# Fitting a minibinder to chorismate mutase

Our target is a chorismate mutase from Hyphomicrobiales: MKEERTPRQLLALRASIDNFDAALVHILAERFRCTESVGILKAQHGLPPIDHQREKNQIERLRSLAKEAQVDPDFVEGFFKFIVREVVHHHEDTAALELGGQGKGIRKK

We start from this 83-residue minibinder: DDDDDDDDDEDDEEIWDALLIIVLAILRMAENGGLTEETLEKFIKILKALLKEAEGKNEGAAKVIKRLIKAAEKMKEILAKAQ

Here is the predicted structure of the unmutated complex.
């Protein structure tokens, strides 16, 4: 469809979509906090920061879930890798603050 | 010998990752027109399975999952009225 009119059903769907947008932001924030906590624990216990086999297994699980949810697995893998890179850059930026950064976040989000 | 490893941190990441995939799938189908009552029922079943895994381990995730199930059920009702 869509006819050119703006039915009440379209407005209700948009409100529901806004709820999922808000959930997306919340889920990302919680994931980010979780990865920071894991990184600190690994450093305290002298564990390696990267486990390539675990990352491969995690990607395979996410790709399988994406197929079940009818989402392109390549898109999901790319999105996941983007998130992981942002976490790594955040940790590197924190370390780089002592080299030349100010105290204010380079990324405000 | 009671010094089990703390795999809970890895389980927390997997729960949040699974929720991320489900939300992205719903949003993509809403944008592309693939969102139907049948598709939403499949998502709700997956969410309920994730809720069972999260309860007792990650109550923050359990609260989010409950909200997502409620939102998905509301969206399913909206689509049913559109027919």
């Amino acid at each position: 469809m869509k006819e050119e009119r703006t039915p009440r059903q379209l407005l209700a769907l948009r409100a529901s979509i806004d709820n999922f947008d808000a959930a997306l932001v919340h889920i990302l924030a919680e994931r980010f906090r979780c990865t920071e906590s894991v990184g600190i624990l690994k450093a305290q216990h002298g564990l390696p920061p990267i486990d390539h086999q675990r990352e491969k297994n995690q990607i395979e699980r996410l790709r399988s879930l994406a197929k079940e949810a009818q989402v392109d697995p390549d898109f999901v893998e790319g999105f996941f890798k983007f998130i992981v890179r942002e976490v790594v850059h955040h940790h590197e930026d924190t370390a780089a603050l002592e080299l030349g950064g100010q105290g204010k976040g380079i990324r405000k989000k | 010998d009671d010094d089990d490893d703390d795999d809970d941190d890895e389980d927390d990441e997997e729960i949040w990752d699974a929720l991320l995939i489900i939300v992205l799938a719903i949003l993509r189908m809403a944008e592309n027109g693939g969102l139907t009552e049948e598709t939403l029922e499949k998502f709700i079943k997956i969410l309920k399975a994730l809720l069972k895994e999260a309860e007792g381990k990650n109550e923050g995730a359990a609260k989010v999952i409950k909200r997502l199930i409620k939102a998905a059920e509301k969206m399913k009702e909206i689509l049913a009225k559109a027919q």

The site is mostly helical. The target offers a hydrophobic surface around Phe20, Leu24, Ile27 and Phe79, alongside the positive charges of Arg31, Arg54 and Arg61. The binder lays its first helix across both regions, with its second and third helices meeting the margins. Every structure and binding effect we discuss is a computational prediction, not a measurement.

Each trial edits the best binder so far, which we call the reference.

## Along the first helix and its flanks

Trial 1 is Leu27Lys/Met29Leu. Binder Leu27 rests against target Phe20 and Asp21, while Met29 only grazes target Ala69 and Gln70. Predicted binding is essentially unchanged, so the reference stays. The lysine adds a salt bridge to Asp21 and the new leucine reaches target Val71, but the cost of taking a charge partly out of water may offset these gains.

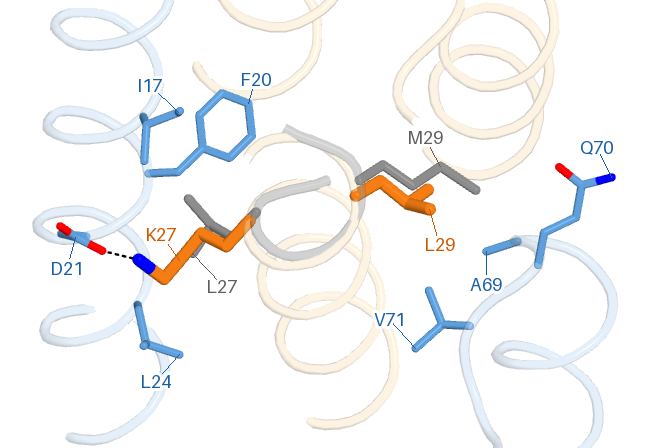
Leu27Lys/Met29Leu, with old side chains in gray, new ones in orange, and target residues including Phe20, Asp21 and Val71 in blue. Dashes in these pictures mark polar contacts in a single prediction; some don't hold up in repeat predictions, and the text doesn't count them.

Trial 2, Leu19Phe/Leu68Ile, changes a first-helix leucine touching target Ile27 and a third-helix leucine touching target Phe20. The variant is a poorer predicted binder. It cannot be placed reliably on the target, so we have no contacts to inspect. Both positions remain hydrophobic, which suggests that shape matters at one or both.

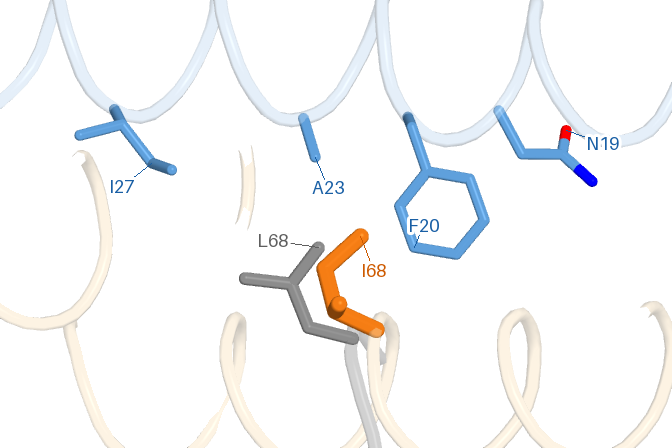
Leu68Ile beside target Asn19, Phe20, Ala23 and Ile27.

In trial 3 we have Asp12Leu/Trp16Arg. The aspartate brushes target Cys34, and the tryptophan covers target Ile27, Glu30 and Arg31. The pair is predicted to destabilize the complex, and no dependable arrangement emerges. Putting a positive charge near Arg31 in place of a hydrophobic ring is a plausible cause, though we cannot separate the two edits.

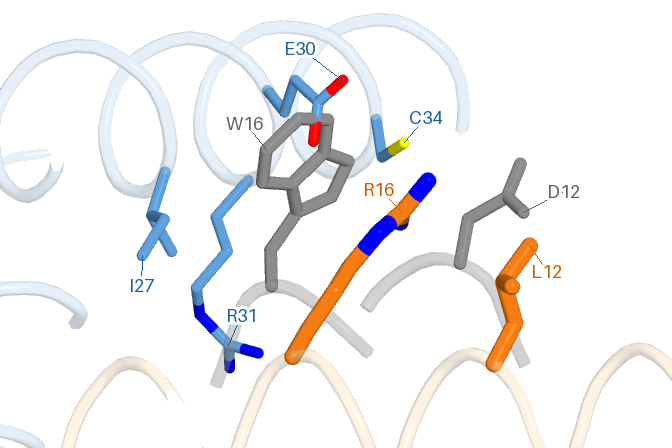
Asp12Leu/Trp16Arg with target Ile27, Glu30, Arg31 and Cys34.

Trial 4 combines Glu10Asn/Leu24Pro/Ala25Leu/Lys81Arg. Binder Glu10 forms a salt bridge with target Arg54, and binder Leu24 meets the target's own Leu24 and Phe79. Ala25 sits against target Val71, and Lys81 just reaches target Gln9. Together the edits are predicted to weaken binding, leaving the binder's placement uncertain. Proline is a natural suspect because it interrupts a helix's backbone hydrogen bonds, but the lost charge or added bulk could also contribute.

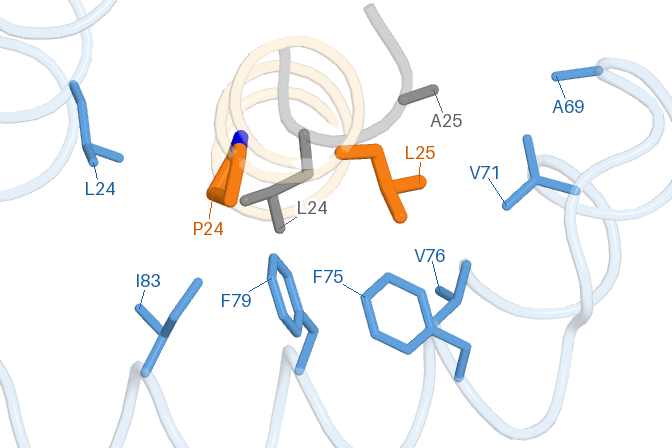
Leu24Pro/Ala25Leu among target Leu24, Val71, Phe75 and Phe79.

Trial 5 is Glu10Asp/Trp16Phe/Ala25Leu/Met29Gln, at positions that face target Arg54, Ile27, Val71 and, loosely, Gln70. We get a poorer predicted binder, without a trustworthy model of its contacts. Like trial 4, it alters Glu10 and enlarges Ala25, so a disturbed salt bridge or crowding could be involved, but neither is tested alone.

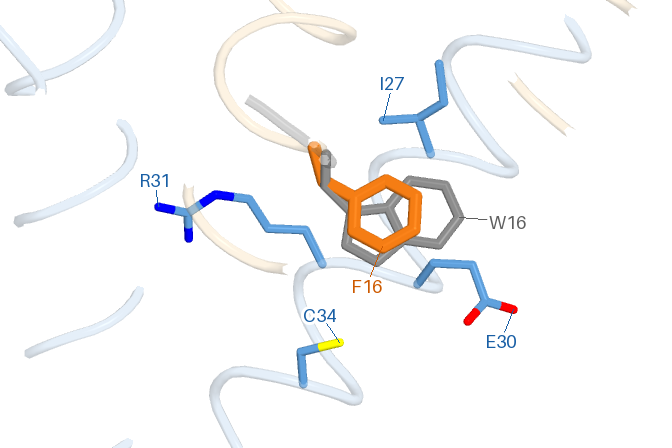
Trp16Phe beside target Ile27, Glu30, Arg31 and Cys34.

Trial 6, Leu19Asn/Ile46Val, edits the leucine on target Ile27 and a second-helix isoleucine against target Glu68. This is predicted to destabilize the complex, and how the partners meet is unresolved. Both edits remove nonpolar surface, which may cost packing at the interface or within the binder.

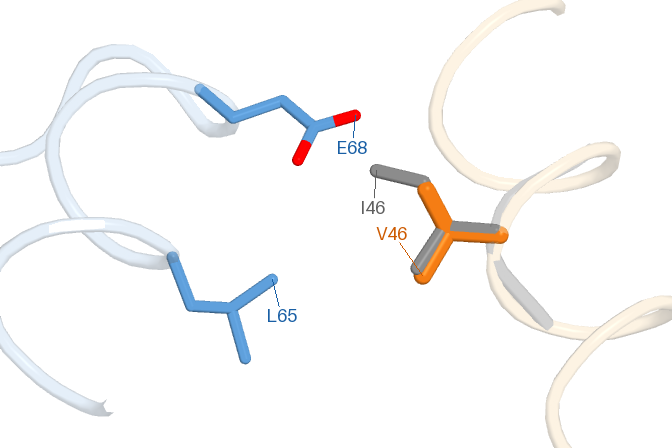
Ile46Val near target Leu65 and Glu68, with the variant laid onto the reference's pose.

## The third helix

Trial 7 takes Lys81Arg alone, where the lysine makes only glancing contact with target Gln9. Predicted binding stays level, and the starting design is still our reference. Arginine engages Gln9 just as little, as we might expect from exchanging positive side chains at the fringe.

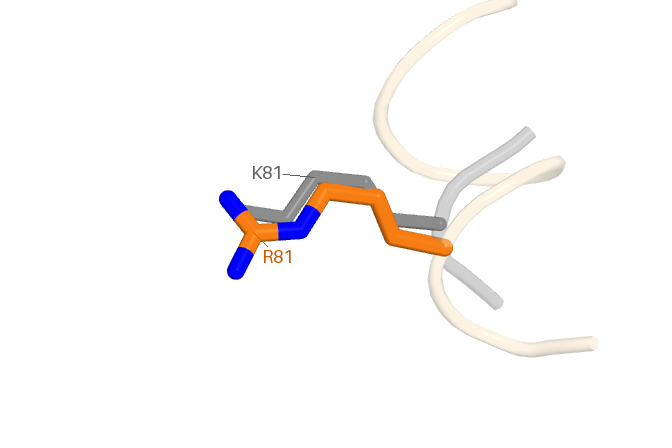
Lys81Arg, with no target residue near enough to be drawn.

Trial 8 is Ala71Glu, replacing a small side chain that leans on target Phe20. It is predicted to strengthen binding and becomes the reference. The glutamate keeps the Phe20 contact and makes hydrogen bonds to target Ser16 and Asn19. Here we can credit a single edit: its carbon stem probably serves the aromatic ring while its carboxylate reaches polar groups that alanine cannot.

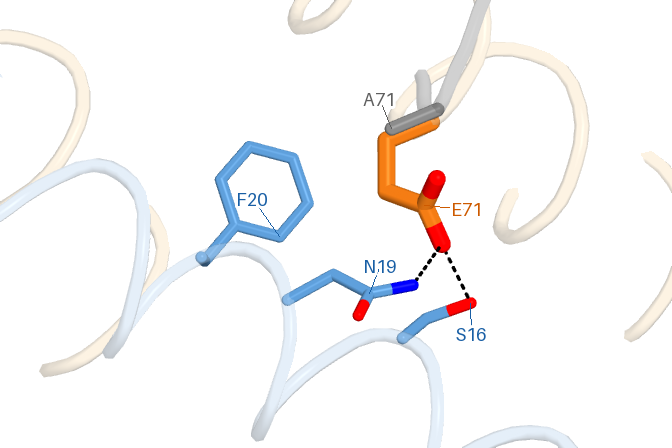
Ala71Glu with target Ser16, Asn19 and Phe20.

## The first helix's acidic end and the adjoining surface

Trial 9 brings Asp9Leu/Glu14Asp. Binder Asp9 lies against target Val38, and Glu14 pairs with target Arg61. The result is a better predicted binder, and we carry both edits forward. Leu9 touches target Ser37 as well as Val38, while Asp14 forms salt bridges with both Arg54 and Arg61. A nonpolar partner for the valine and a charge shared between arginines are both reasonable explanations.

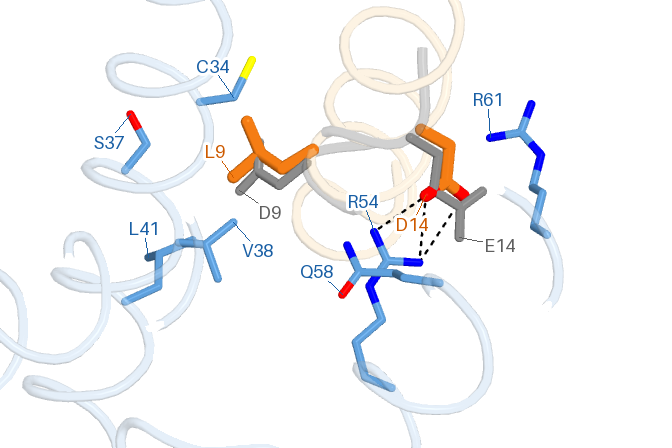
Asp9Leu/Glu14Asp among target Ser37, Val38, Arg54 and Arg61.

Trial 10 is Trp16Glu/Met75Tyr. The tryptophan spans target Ile27, Glu30 and Arg31, and the third-helix methionine contacts target Leu13, Ser16 and Phe20. These edits are predicted to weaken binding greatly. Glu16 makes a hydrogen bond to the backbone of Arg31, but loses Ile27 and brings its negative charge close to Glu30. Tyr75 loses Phe20. Repulsion and lost hydrophobic contact may both be at work.

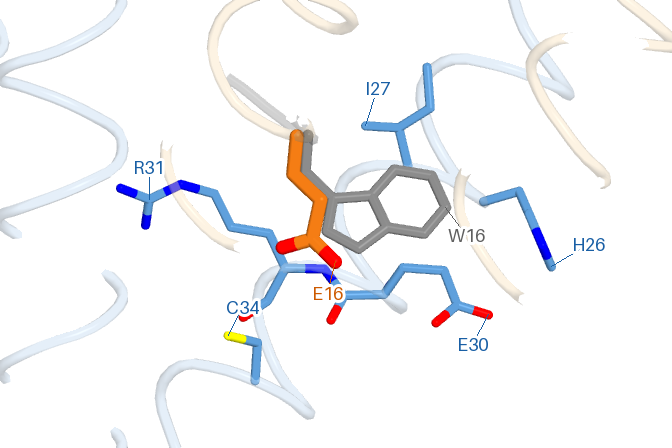
Trp16Glu beside target Ile27, Glu30 and Arg31.

In trial 11, Asp6Ile/Arg28Thr, the outgoing aspartate scarcely reaches target Leu41, and the arginine lies on target Phe75. The pair is predicted to stabilize the complex by a large margin, giving us a new reference. Ile6 now settles against Leu41, while Thr28 has no consistent partner in this comparison. Elsewhere, binder Asp2 gains a hydrogen bond to target His45, and Glu10 a salt bridge to target Lys42. The isoleucine may anchor this end of the helix, although removing the arginine could help too.

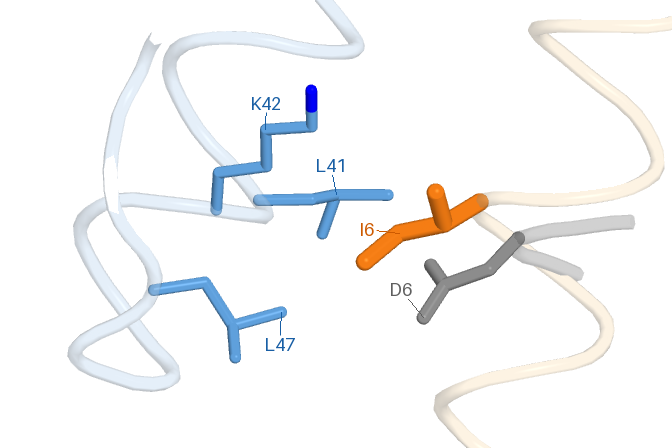
Asp6Ile with target Leu41, Lys42 and Leu47.

## The rims of the site

Trial 12 is Met29Asn/Thr39Lys. Both original residues face target Gln70, the methionine in contact and the threonine only skimming it. Predicted binding hardly moves, and neither edit is kept. Asn29 lets go of the target and Lys39 remains marginal, suggesting that the methionine's contact contributes little.

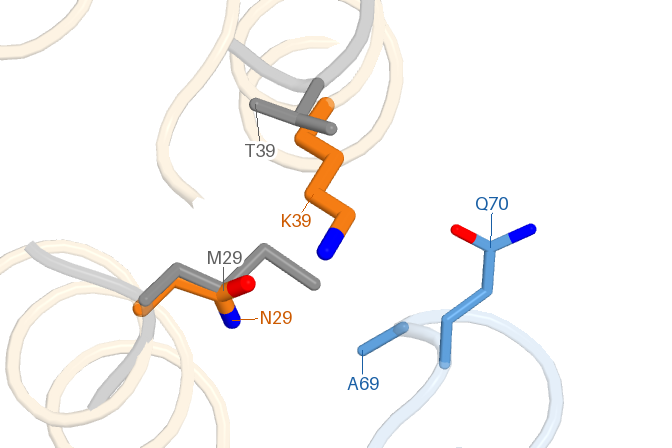
Met29Asn/Thr39Lys near target Ala69 and Gln70.

Trial 13, Asp2Ile/Leu19Ile, replaces the hydrogen-bond partner of target His45 and the leucine on target Ile27. The variant is neither a better nor a poorer predicted binder, so the reference stands. Ile2 touches target Leu41 and His45, and Ile19 retains Ile27. The added packing may simply balance the losses, which include that hydrogen bond and the bridge from binder Glu10 to target Lys42.

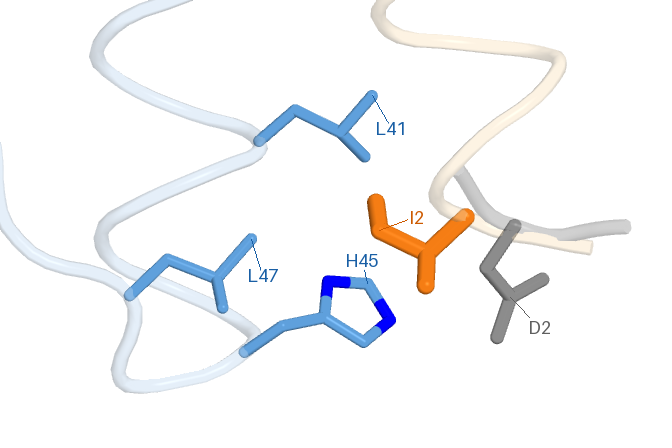
Asp2Ile beside target Leu41, His45 and Leu47.

## The central face and the second helix

Trial 14 tests Trp16Leu alone, over target Ile27, Glu30 and Arg31. The predicted stability of the complex is about the same, and we keep tryptophan. Leucine preserves these contacts, so an aromatic ring seems unnecessary here. That also cautions us against blaming phenylalanine for trial 5.

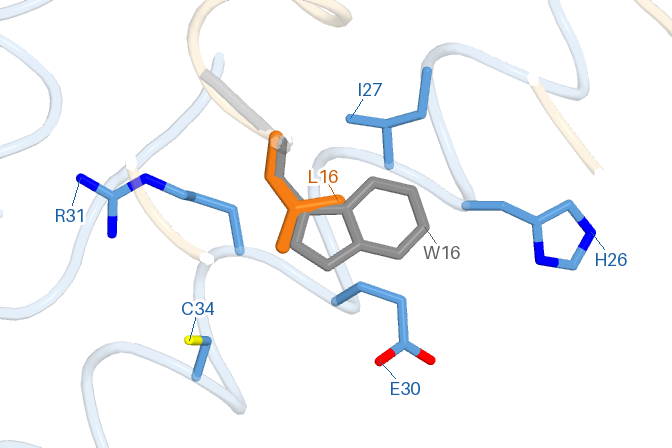
Trp16Leu with target Ile27, Glu30 and Arg31.

Trial 15, Ile21Val, trims a side chain lodged against target Leu65 and Val76. We see no appreciable change in predicted binding, and the reference holds. Valine keeps both neighbors and adds target Leu62 and Ala66. Perhaps the smaller residue seats differently without burying more surface.

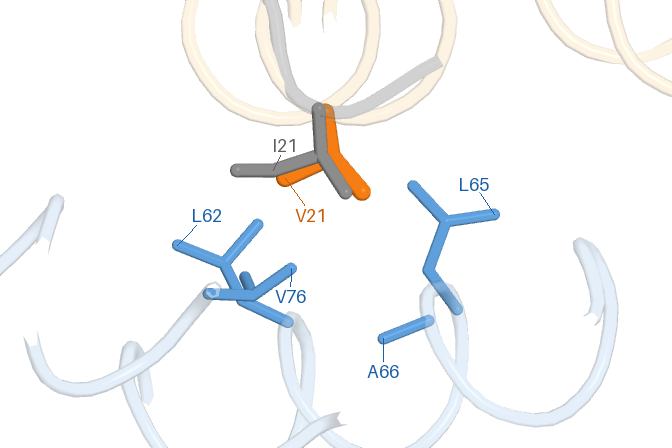
Ile21Val among target Leu62, Leu65, Ala66 and Val76.

Trial 16 combines Leu9Ser/Asp17Tyr/Leu24Ile/Leu27Val. Binder Leu9 covers target Ser37, Val38 and Leu41, and Asp17 forms a salt bridge with target Arg31. Binder Leu24 meets target Leu24 and Phe79, while Leu27 meets target Phe20, Asp21 and Leu24. This is a far poorer predicted binder. Tyr17 reaches target Phe80 but gives up the salt bridge, Ser9 nearly loses contact, and Val27 retains only Phe20. Ile24 keeps its partners. Binder Glu10 also comes near the like charge of target Asp51. Thinner packing and poorer charge pairing probably add up.

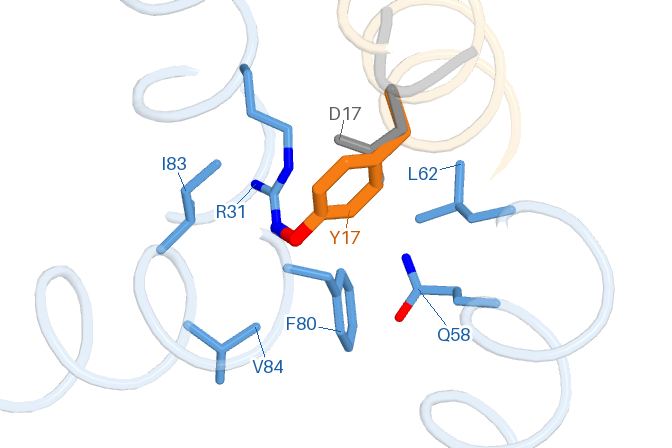
Asp17Tyr with target Arg31, Gln58, Leu62 and Phe80.

Trial 17 is Ile21Val/Ile22Val/Phe43Ala/Ile65Ala. Binder Ile21 and Ile22 both touch target Leu65, Phe43 touches target Ala69, and Ile65, in the third helix, has no regular target partner. The set is predicted to strengthen binding and becomes the reference. Val21 repeats its contacts from trial 15, while the other new residues make no lasting ones. Binder Glu13 switches its hydrogen bond from target Thr35 to Gln58, and Ile46 gains target Leu65. Since Ile21Val alone is neutral, the other edits or their combination may let the helices resettle, but the contacts do not clearly explain the gain.

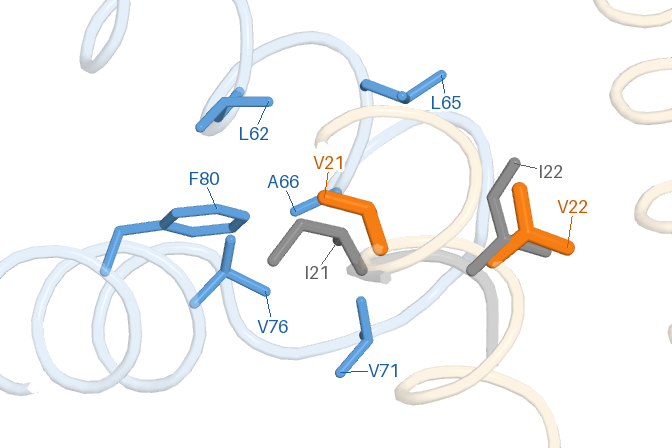
Ile21Val/Ile22Val near target Leu62, Leu65, Ala66 and Val76.

Trial 18 isolates Thr39Lys, where the threonine lightly brushes target Gln70. Predicted binding is much the same, and the edit is not adopted. Lysine makes fuller contact with Gln70, but touching this loop residue apparently adds little.

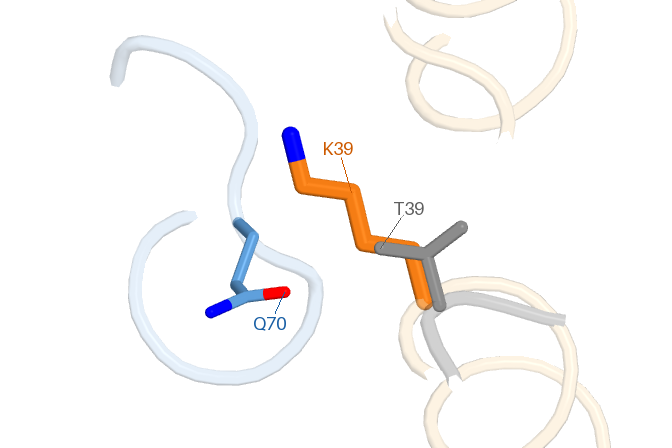
Thr39Lys beside target Gln70.

## The whole interface

The best design overall comes from trial 17 and is a far better predicted binder than the start. It carries Asp6Ile/Asp9Leu/Glu14Asp/Ile21Val/Ile22Val/Arg28Thr/Phe43Ala/Ile65Ala/Ala71Glu.

Here is its sequence: DDDDDIDDLEDDEDIWDALLVVVLAILTMAENGGLTEETLEKAIKILKALLKEAEGKNEGAAKVAKRLIKEAEKMKEILAKAQ

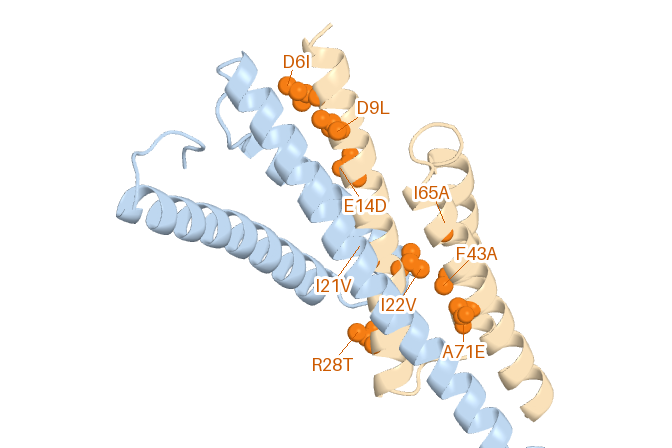
The final complex, with the target in pale blue, the binder in pale orange, and side chains that differ from the start as orange spheres.

So what does this target want? The predictions favor a first helix whose chemistry changes along its length. Aliphatic side chains at binder positions 6 and 9 meet target Leu41 and Val38. Acids at 10, 13, 14 and 17 then pair with the target's Arg31, Lys42, Arg54 and Arg61. Hydrophobic residues at 19, 20, 21, 23, 24 and 27 cover the nonpolar center, and position 16 accepts either tryptophan or leucine. On the third helix, binder Leu68 and Met75 contact target Phe20, while glutamate at 71, the only gain traced to a single edit, adds hydrogen bonds beside it.

The warnings come from combined edits, so they are less certain. The predictions favor avoiding charge at binder position 16, proline at 24, bulk at 25 and tyrosine at 17 or 75, and they discourage shrinking the leucines at 9 and 27. Extra contact around target Gln70 offers little predicted benefit. They favor instead keeping the hydrophobic surface covered and the target's arginines paired with acids.